# Minibinder mutants against a bacterial DUF2384 domain-containing protein

Target, a DUF2384 domain-containing protein: MSIQARVARGDLRAYEDSVRLTPPELVERLRDLLGAKLVAYLGSVQETRAVRQWADAADRRTPSTEVLNRLRMAYRIAALLRGKDSAAVVQAWFQGMNPRLDDLAPARLLREGDLEQVGAAILAAARAFAAAG

Starting binder: GILEELAEQLLNAKTSTETNNILIALVREFAGAKTDADKIAVIDAFVKVYKNVDNKNVKDSIERDFELFGEIAEPQLKEVRALS

This is the structural model for those sequences.
Amino acid sequence: MSIQARVARGDLRAYEDSVRLTPPELVERLRDLLGAKLVAYLGSVQETRAVRQWADAADRRTPSTEVLNRLRMAYRIAALLRGKDSAAVVQAWFQGMNPRLDDLAPARLLREGDLEQVGAAILAAARAFAAAG
Amino acid sequence: GILEELAEQLLNAKTSTETNNILIALVREFAGAKTDADKIAVIDAFVKVYKNVDNKNVKDSIERDFELFGEIAEPQLKEVRALS
């Protein structure tokens, strides 16, 4: 199986999980992958208490549709990258400059960008990183 | 050793791709370190680069990596921010 086929299969699995998970399950798994602070940043909240509340299935608090869509994309990417690299590397990828994204951090672009306009570029950068090395 | 080589390569990197690849390689060294002393050695390699690089994107990346590393990097994060 080629590297490209392996990455595409990993991306498909991550995508399927991102849409199948309930919001609390999604946030819980994303927090395990990225840490509570990065999830809070992506979720546009100041405190990790909000992330804990979102991850609690007994709590009625849930991210807005816009935030939830952003977190689903973040999960898809994080899960894809985690298949090859440690959580620390995945987290650094999200927060560091990315030459494929005009030296912007993927996490910043996800939080601040219009997902319909930037999502494909961020995903392409993630797939390129997953295929490298 | 490997940390000194990576730090030197980062200081001499000419492209954003080289820079990003080397920054990630240092994060891999941190993640693979088995002891706090070895983790601190990686953090100190980042500090050396921070002090000697003239590239804002690299400095910003190092600060974000220190935030990611948590309490173990907090002294060095405070140190490099005082230099900015």

All structures and changes in binding described here are predicted, not measured.

## 1. Arg28 to Lys

Q: Binder Arg28, on helix 2, forms a salt bridge with target Asp85, rests against target Val89 and lies near the target's like-charged Lys84. Would the Arg28 to Lys mutant outcompete the starting design, our current lead?

A: No, it is predicted to lose by a wide margin. Lysine keeps the salt bridge but leaves Val89. Elsewhere, binder Ile24 loses target Ala92, and gains at target Gln95, Met97 and Pro99 do not compensate. Positive charge alone seems insufficient, and arginine's longer reach may matter.

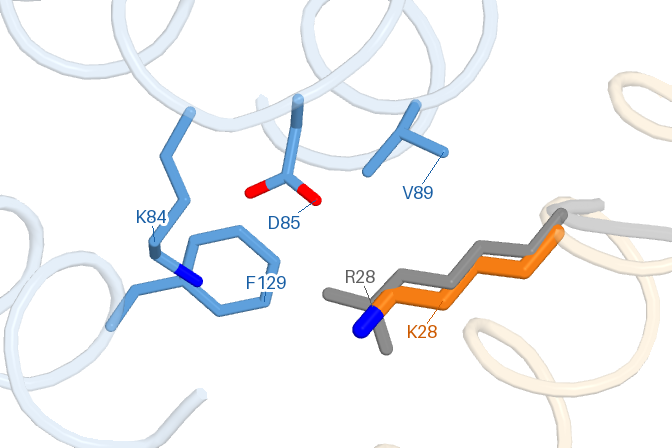
Binder Arg28 to Lys, with the old side chain gray, the new one orange, and target Lys84, Asp85, Val89 and Phe129 blue. Dashes in these pictures mark polar contacts in a single prediction; the discussion ignores those that don't recur across predictions.

## 2. Arg64 to Val

Q: Binder Arg64, on helix 4, lies against target Gln95. Would the Arg64 to Val mutant bind less well than the current lead?

A: Yes, predicted binding is far weaker. No reliable bound arrangement emerges, so the new contacts are unknown. Short, branched valine probably cannot reach Gln95, and it also suits a helix less well.

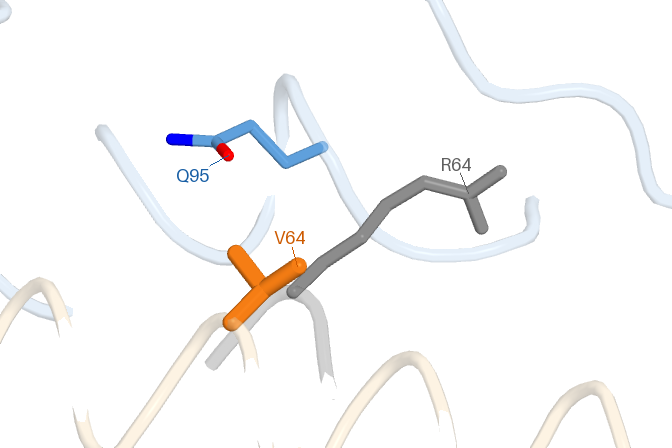
Binder Arg64 to Val, beside target Gln95.

## 3. Arg28 to Glu

Q: Binder Arg28 pairs with the target's negative Asp85. If the current lead acquires Arg28 to Glu, which way would binding move?

A: Sharply downward, by prediction. The mutant finds no convincing position on the target. Reversing the charge likely replaces attraction to Asp85 with repulsion.

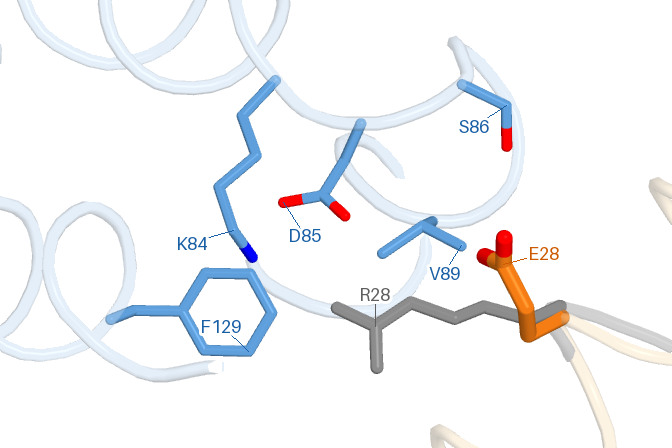
Binder Arg28 to Glu, with target Lys84, Asp85, Ser86, Val89 and Phe129.

## 4. Ser16 to Ala

Q: Binder Ser16, on helix 2, hydrogen-bonds to target Asp103. Assuming the Ser16 to Ala mutant were built, would it beat the current lead?

A: Probably not; it is predicted to fall far short. Alanine only grazes target Pro99 and Asp103. The mutation removes just a hydroxyl, which suggests that the hydrogen bond matters greatly.

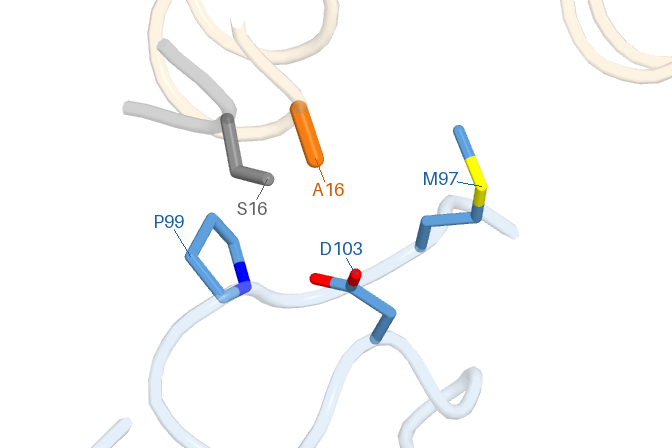
Binder Ser16 to Ala, with target Met97, Pro99 and Asp103.

## 5. Thr17 to Glu

Q: Binder Thr17, on helix 2, just brushes target Pro99. Does Thr17 to Glu compromise binding?

A: No, modelled binding is about the same. Glutamate lies more fully against Pro99, but proline offers its charge no partner, which may explain the lack of gain. The current lead keeps Thr17.

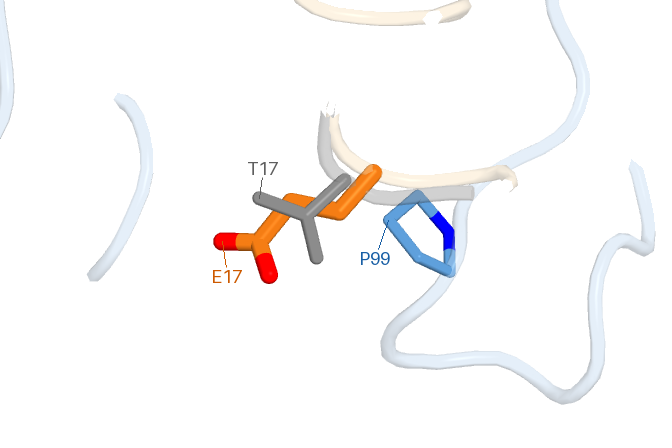
Binder Thr17 to Glu, beside target Pro99.

## 6. Ser61 to Met

Q: Binder Ser61, on helix 4, makes glancing contact with the target's loop at Gly96 and Met97. Is Ser61 to Met expected to enhance or reduce affinity?

A: It is expected to do neither. Methionine settles against both residues, but the cost of restraining its flexible side chain may offset the added packing. The mutation is not kept.

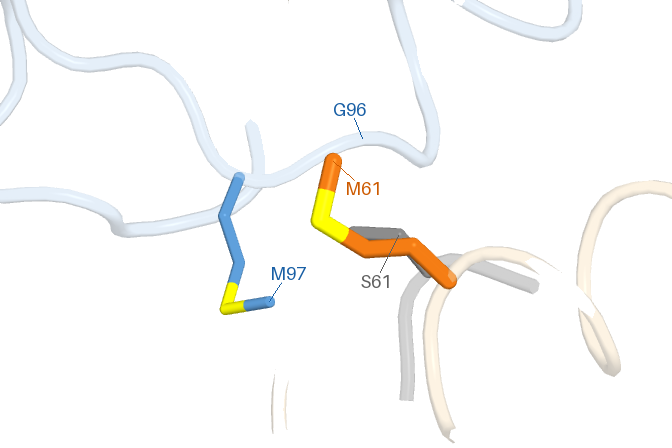
Binder Ser61 to Met, with target Gly96 and Met97.

## 7. Arg28 to Trp

Q: Binder Arg28 engages target Asp85 and Val89. Would the Arg28 to Trp mutant outcompete the current lead?

A: No, it is predicted to lose heavily, and its placement on the target is uncertain. Tryptophan offers ample packing surface, but it cannot form the salt bridge and its rigid rings may fit poorly.

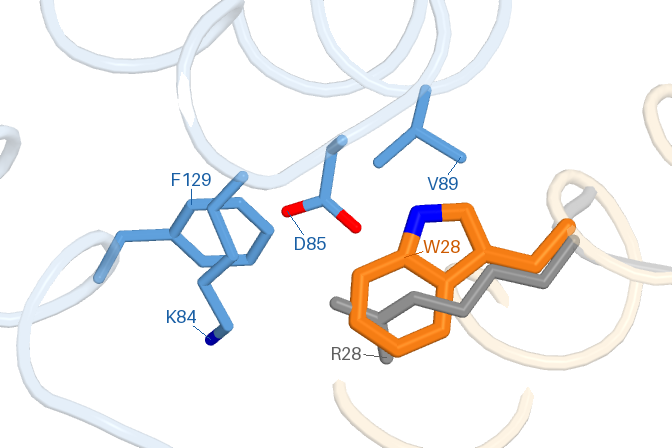
Binder Arg28 to Trp, laid onto the earlier design's pose, with target Lys84, Asp85, Val89 and Phe129.

## 8. Ser61 to Thr

Q: Binder Ser61 only skims target Gly96 and Met97. Would the Ser61 to Thr mutant bind less well than the current lead?

A: No, it is predicted to bind far better, and it becomes the current lead. Threonine nestles against Gly96 and hydrogen-bonds to the Met97 backbone. Binder Ser16 also gains packing with target Pro99, and binder Leu23 with target Met97. Serine has a hydroxyl too, so threonine's extra methyl probably helps by filling space and holding that hydroxyl toward the loop.

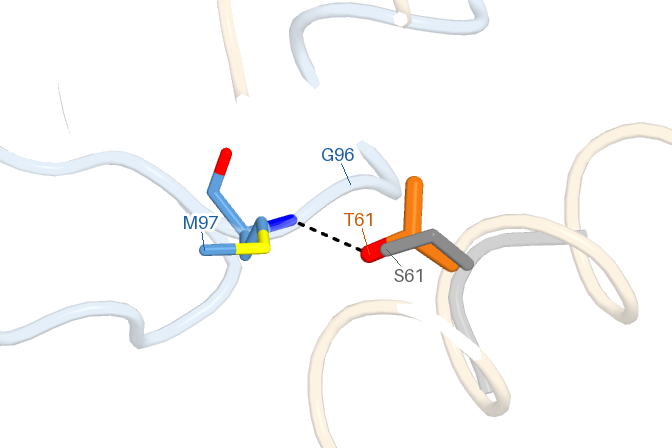
Binder Ser61 to Thr, with target Gly96 and Met97.

## 9. Thr61 to Tyr

Q: Binder Thr61 now touches target Gly96 and hydrogen-bonds to the backbone of target Met97. If the current lead acquires Thr61 to Tyr, where does binding go?

A: Steeply downward, in the prediction. Tyrosine contacts target Gln95 and Gly96 but loses the hydrogen bond, and the packing just gained by binder Ser16 and Leu23 disappears. Its hydroxyl probably sits too far out to replace threonine's. Thr61 stays.

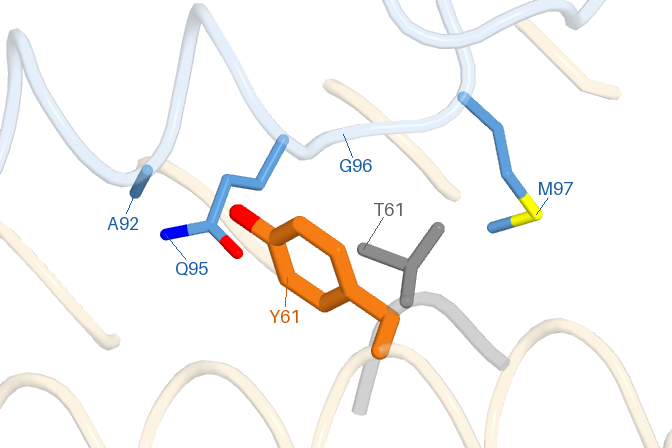
Binder Thr61 to Tyr, with target Ala92, Gln95, Gly96 and Met97.

## 10. Arg28 to Gly

Q: Binder Arg28 still pairs with target Asp85 and leans on target Val89. If the Arg28 to Gly mutant were built, would it beat the current lead?

A: Probably not; its computed binding is far worse, with no dependable bound structure. Glycine has no side chain to make either contact, and its flexibility may also loosen helix 2.

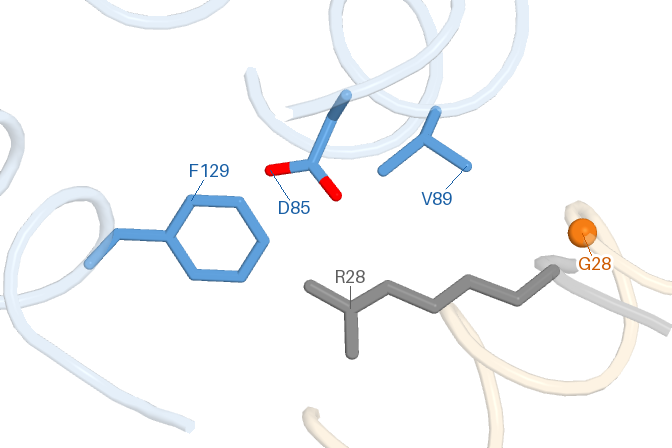
Binder Arg28 to Gly, with target Asp85, Val89 and Phe129.

## 11. Asn57 to Phe

Q: Binder Asn57, on helix 4, rests against target Met97. Does Asn57 to Phe compromise binding?

A: Yes, predicted binding is severely compromised. Phenylalanine still touches Met97, but binder Leu23 no longer does, and binder Thr61 loses both its hydrogen bond and its contact with target Gly96. Aromatic rings often pair well with methionine, yet this one appears to disturb its neighbors' fit.

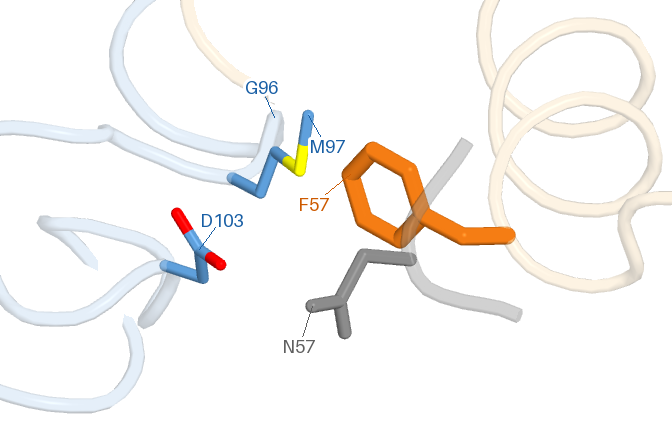
Binder Asn57 to Phe, with target Gly96, Met97 and Asp103.

## 12. Ser16 to Thr

Q: Binder Ser16 sits against target Pro99 and hydrogen-bonds to target Asp103. Is Ser16 to Thr expected to enhance or reduce affinity?

A: It is expected to reduce it greatly. Threonine keeps both interactions and adds packing against Asp103. However, binder Thr19 and Leu23 lose target Met97, and binder Asn20 loses target Pro99. The extra methyl may wedge this stretch of helix 2 away from the loop.

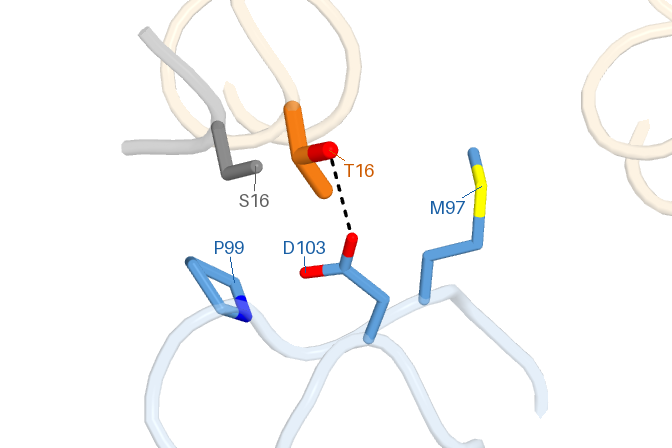
Binder Ser16 to Thr, with target Met97, Pro99 and Asp103.

## 13. Ile24 to His

Q: Binder Ile24, on helix 2, makes nonpolar contact with target Ala92 and Phe129. Would the Ile24 to His mutant outcompete the current lead?

A: Plausibly not; they are predicted to be evenly matched. Histidine keeps those partners and reaches target Trp93, while binder Asn20 gains a hydrogen bond to the backbone of target Met97. The cost of burying a polar ring may cancel these gains. Ile24 stays.

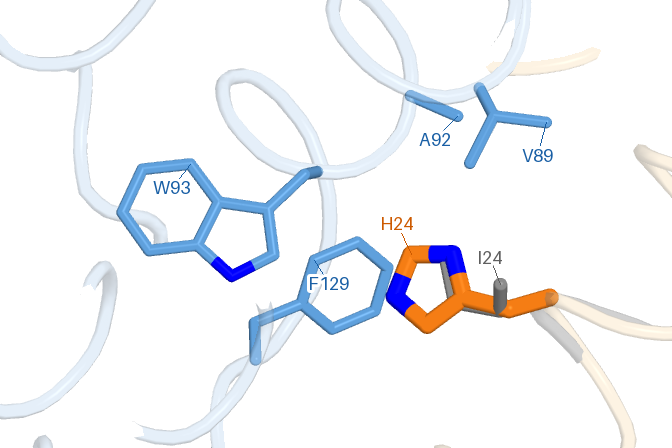
Binder Ile24 to His, with target Val89, Ala92, Trp93 and Phe129.

## 14. Asn20 to His

Q: Binder Asn20, on helix 2, lies against target Pro99. Would the Asn20 to His mutant bind less well than the current lead?

A: No, it is predicted to bind better, and it becomes the current lead, carrying Thr61 with it. Histidine retains Pro99 and also reaches target Phe129. Its flat ring plausibly spans the proline and the aromatic side chain better than asparagine's smaller amide.

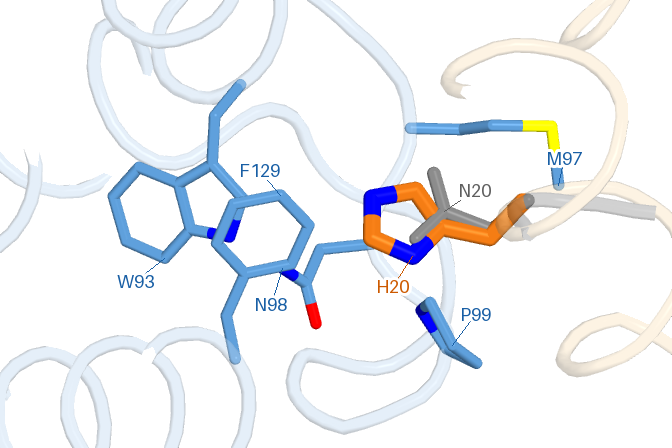
Binder Asn20 to His, with target Trp93, Met97, Asn98, Pro99 and Phe129.

## 15. Asn57 to Lys

Q: Binder Asn57 contacts target Met97. Supposing the current lead acquires Asn57 to Lys, which direction would binding move?

A: Probably nowhere; predicted binding stays flat. Lysine keeps Met97, touches target Asp103 and hydrogen-bonds to the backbone of target Asp102. These polar contacts may be worth little more than the contacts with water they replace. Asn57 stays.

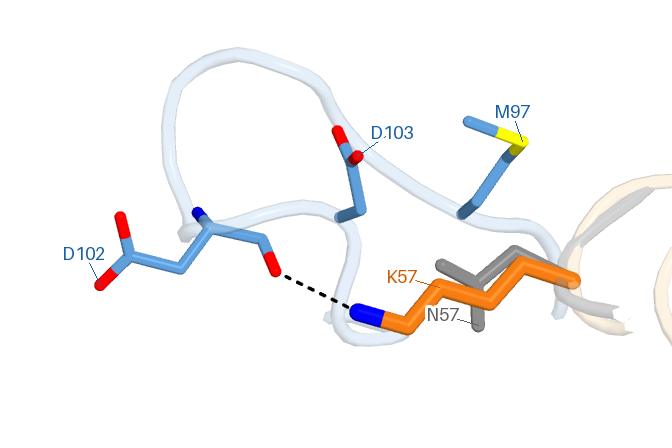
Binder Asn57 to Lys, with target Met97, Asp102 and Asp103.

## 16. Leu68 to Met

Q: Binder Leu68, on helix 4, covers Ala88, Gln91 and Ala92 on a target helix. Assuming the Leu68 to Met mutant were built, would it beat the current lead?

A: Probably not; their computed binding is about even. Methionine meets the same residues, suggesting that either medium-sized nonpolar side chain serves here. Leu68 stays.

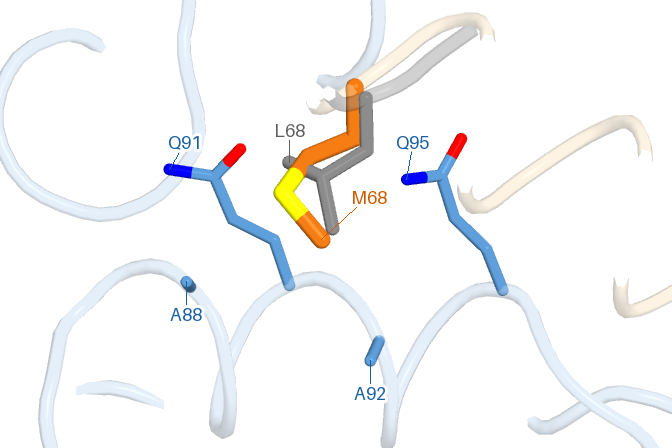
Binder Leu68 to Met, with target Ala88, Gln91, Ala92 and Gln95.

## What this target wants from a binder

The best design overall carries Ser61 to Thr and Asn20 to His, and is predicted to bind far better than the start, in a confidently modelled complex.

Final binder: GILEELAEQLLNAKTSTETHNILIALVREFAGAKTDADKIAVIDAFVKVYKNVDNKNVKDTIERDFELFGEIAEPQLKEVRALS

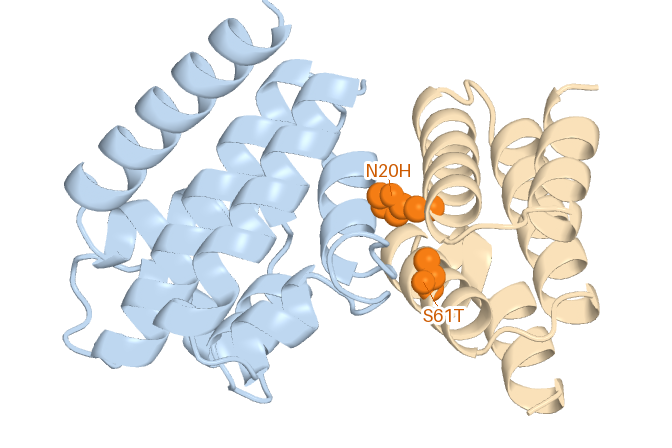
The whole final complex, with the target pale blue, the binder pale orange and the changed binder side chains, His20 and Thr61, as orange spheres.

Along the target's loop from Gly96 to Asp103, the predictions favor small, precisely sized hydroxyl side chains: binder Ser16 for target Asp103, and binder Thr61 for target Gly96 and the Met97 backbone. Serine and threonine are not interchangeable at either position. Nearby, they favor binder His20, whose ring spans target Pro99 and Phe129.

Against the target's helical surface and the adjoining Asp85, they favor long arginines. Binder Arg28 combines a salt bridge with packing against target Val89, and outperforms every replacement tried. Binder Arg64 reaches target Gln95, though it is compared only with valine. Medium-sized side chains suit binder positions 24 (isoleucine or histidine) and 68 (leucine or methionine). Binder Thr19, Leu23 and Val27 also line the interface, but their preferences are untested.

The predictions argue against replacing binder Arg28, shortening Arg64 to valine, removing the Ser16 hydroxyl or adding a methyl beside it, and placing large aromatic rings at binder positions 57 or 61. Added contacts often leave predicted binding unchanged, so a side chain is best judged by its own fit together with that of its neighbors.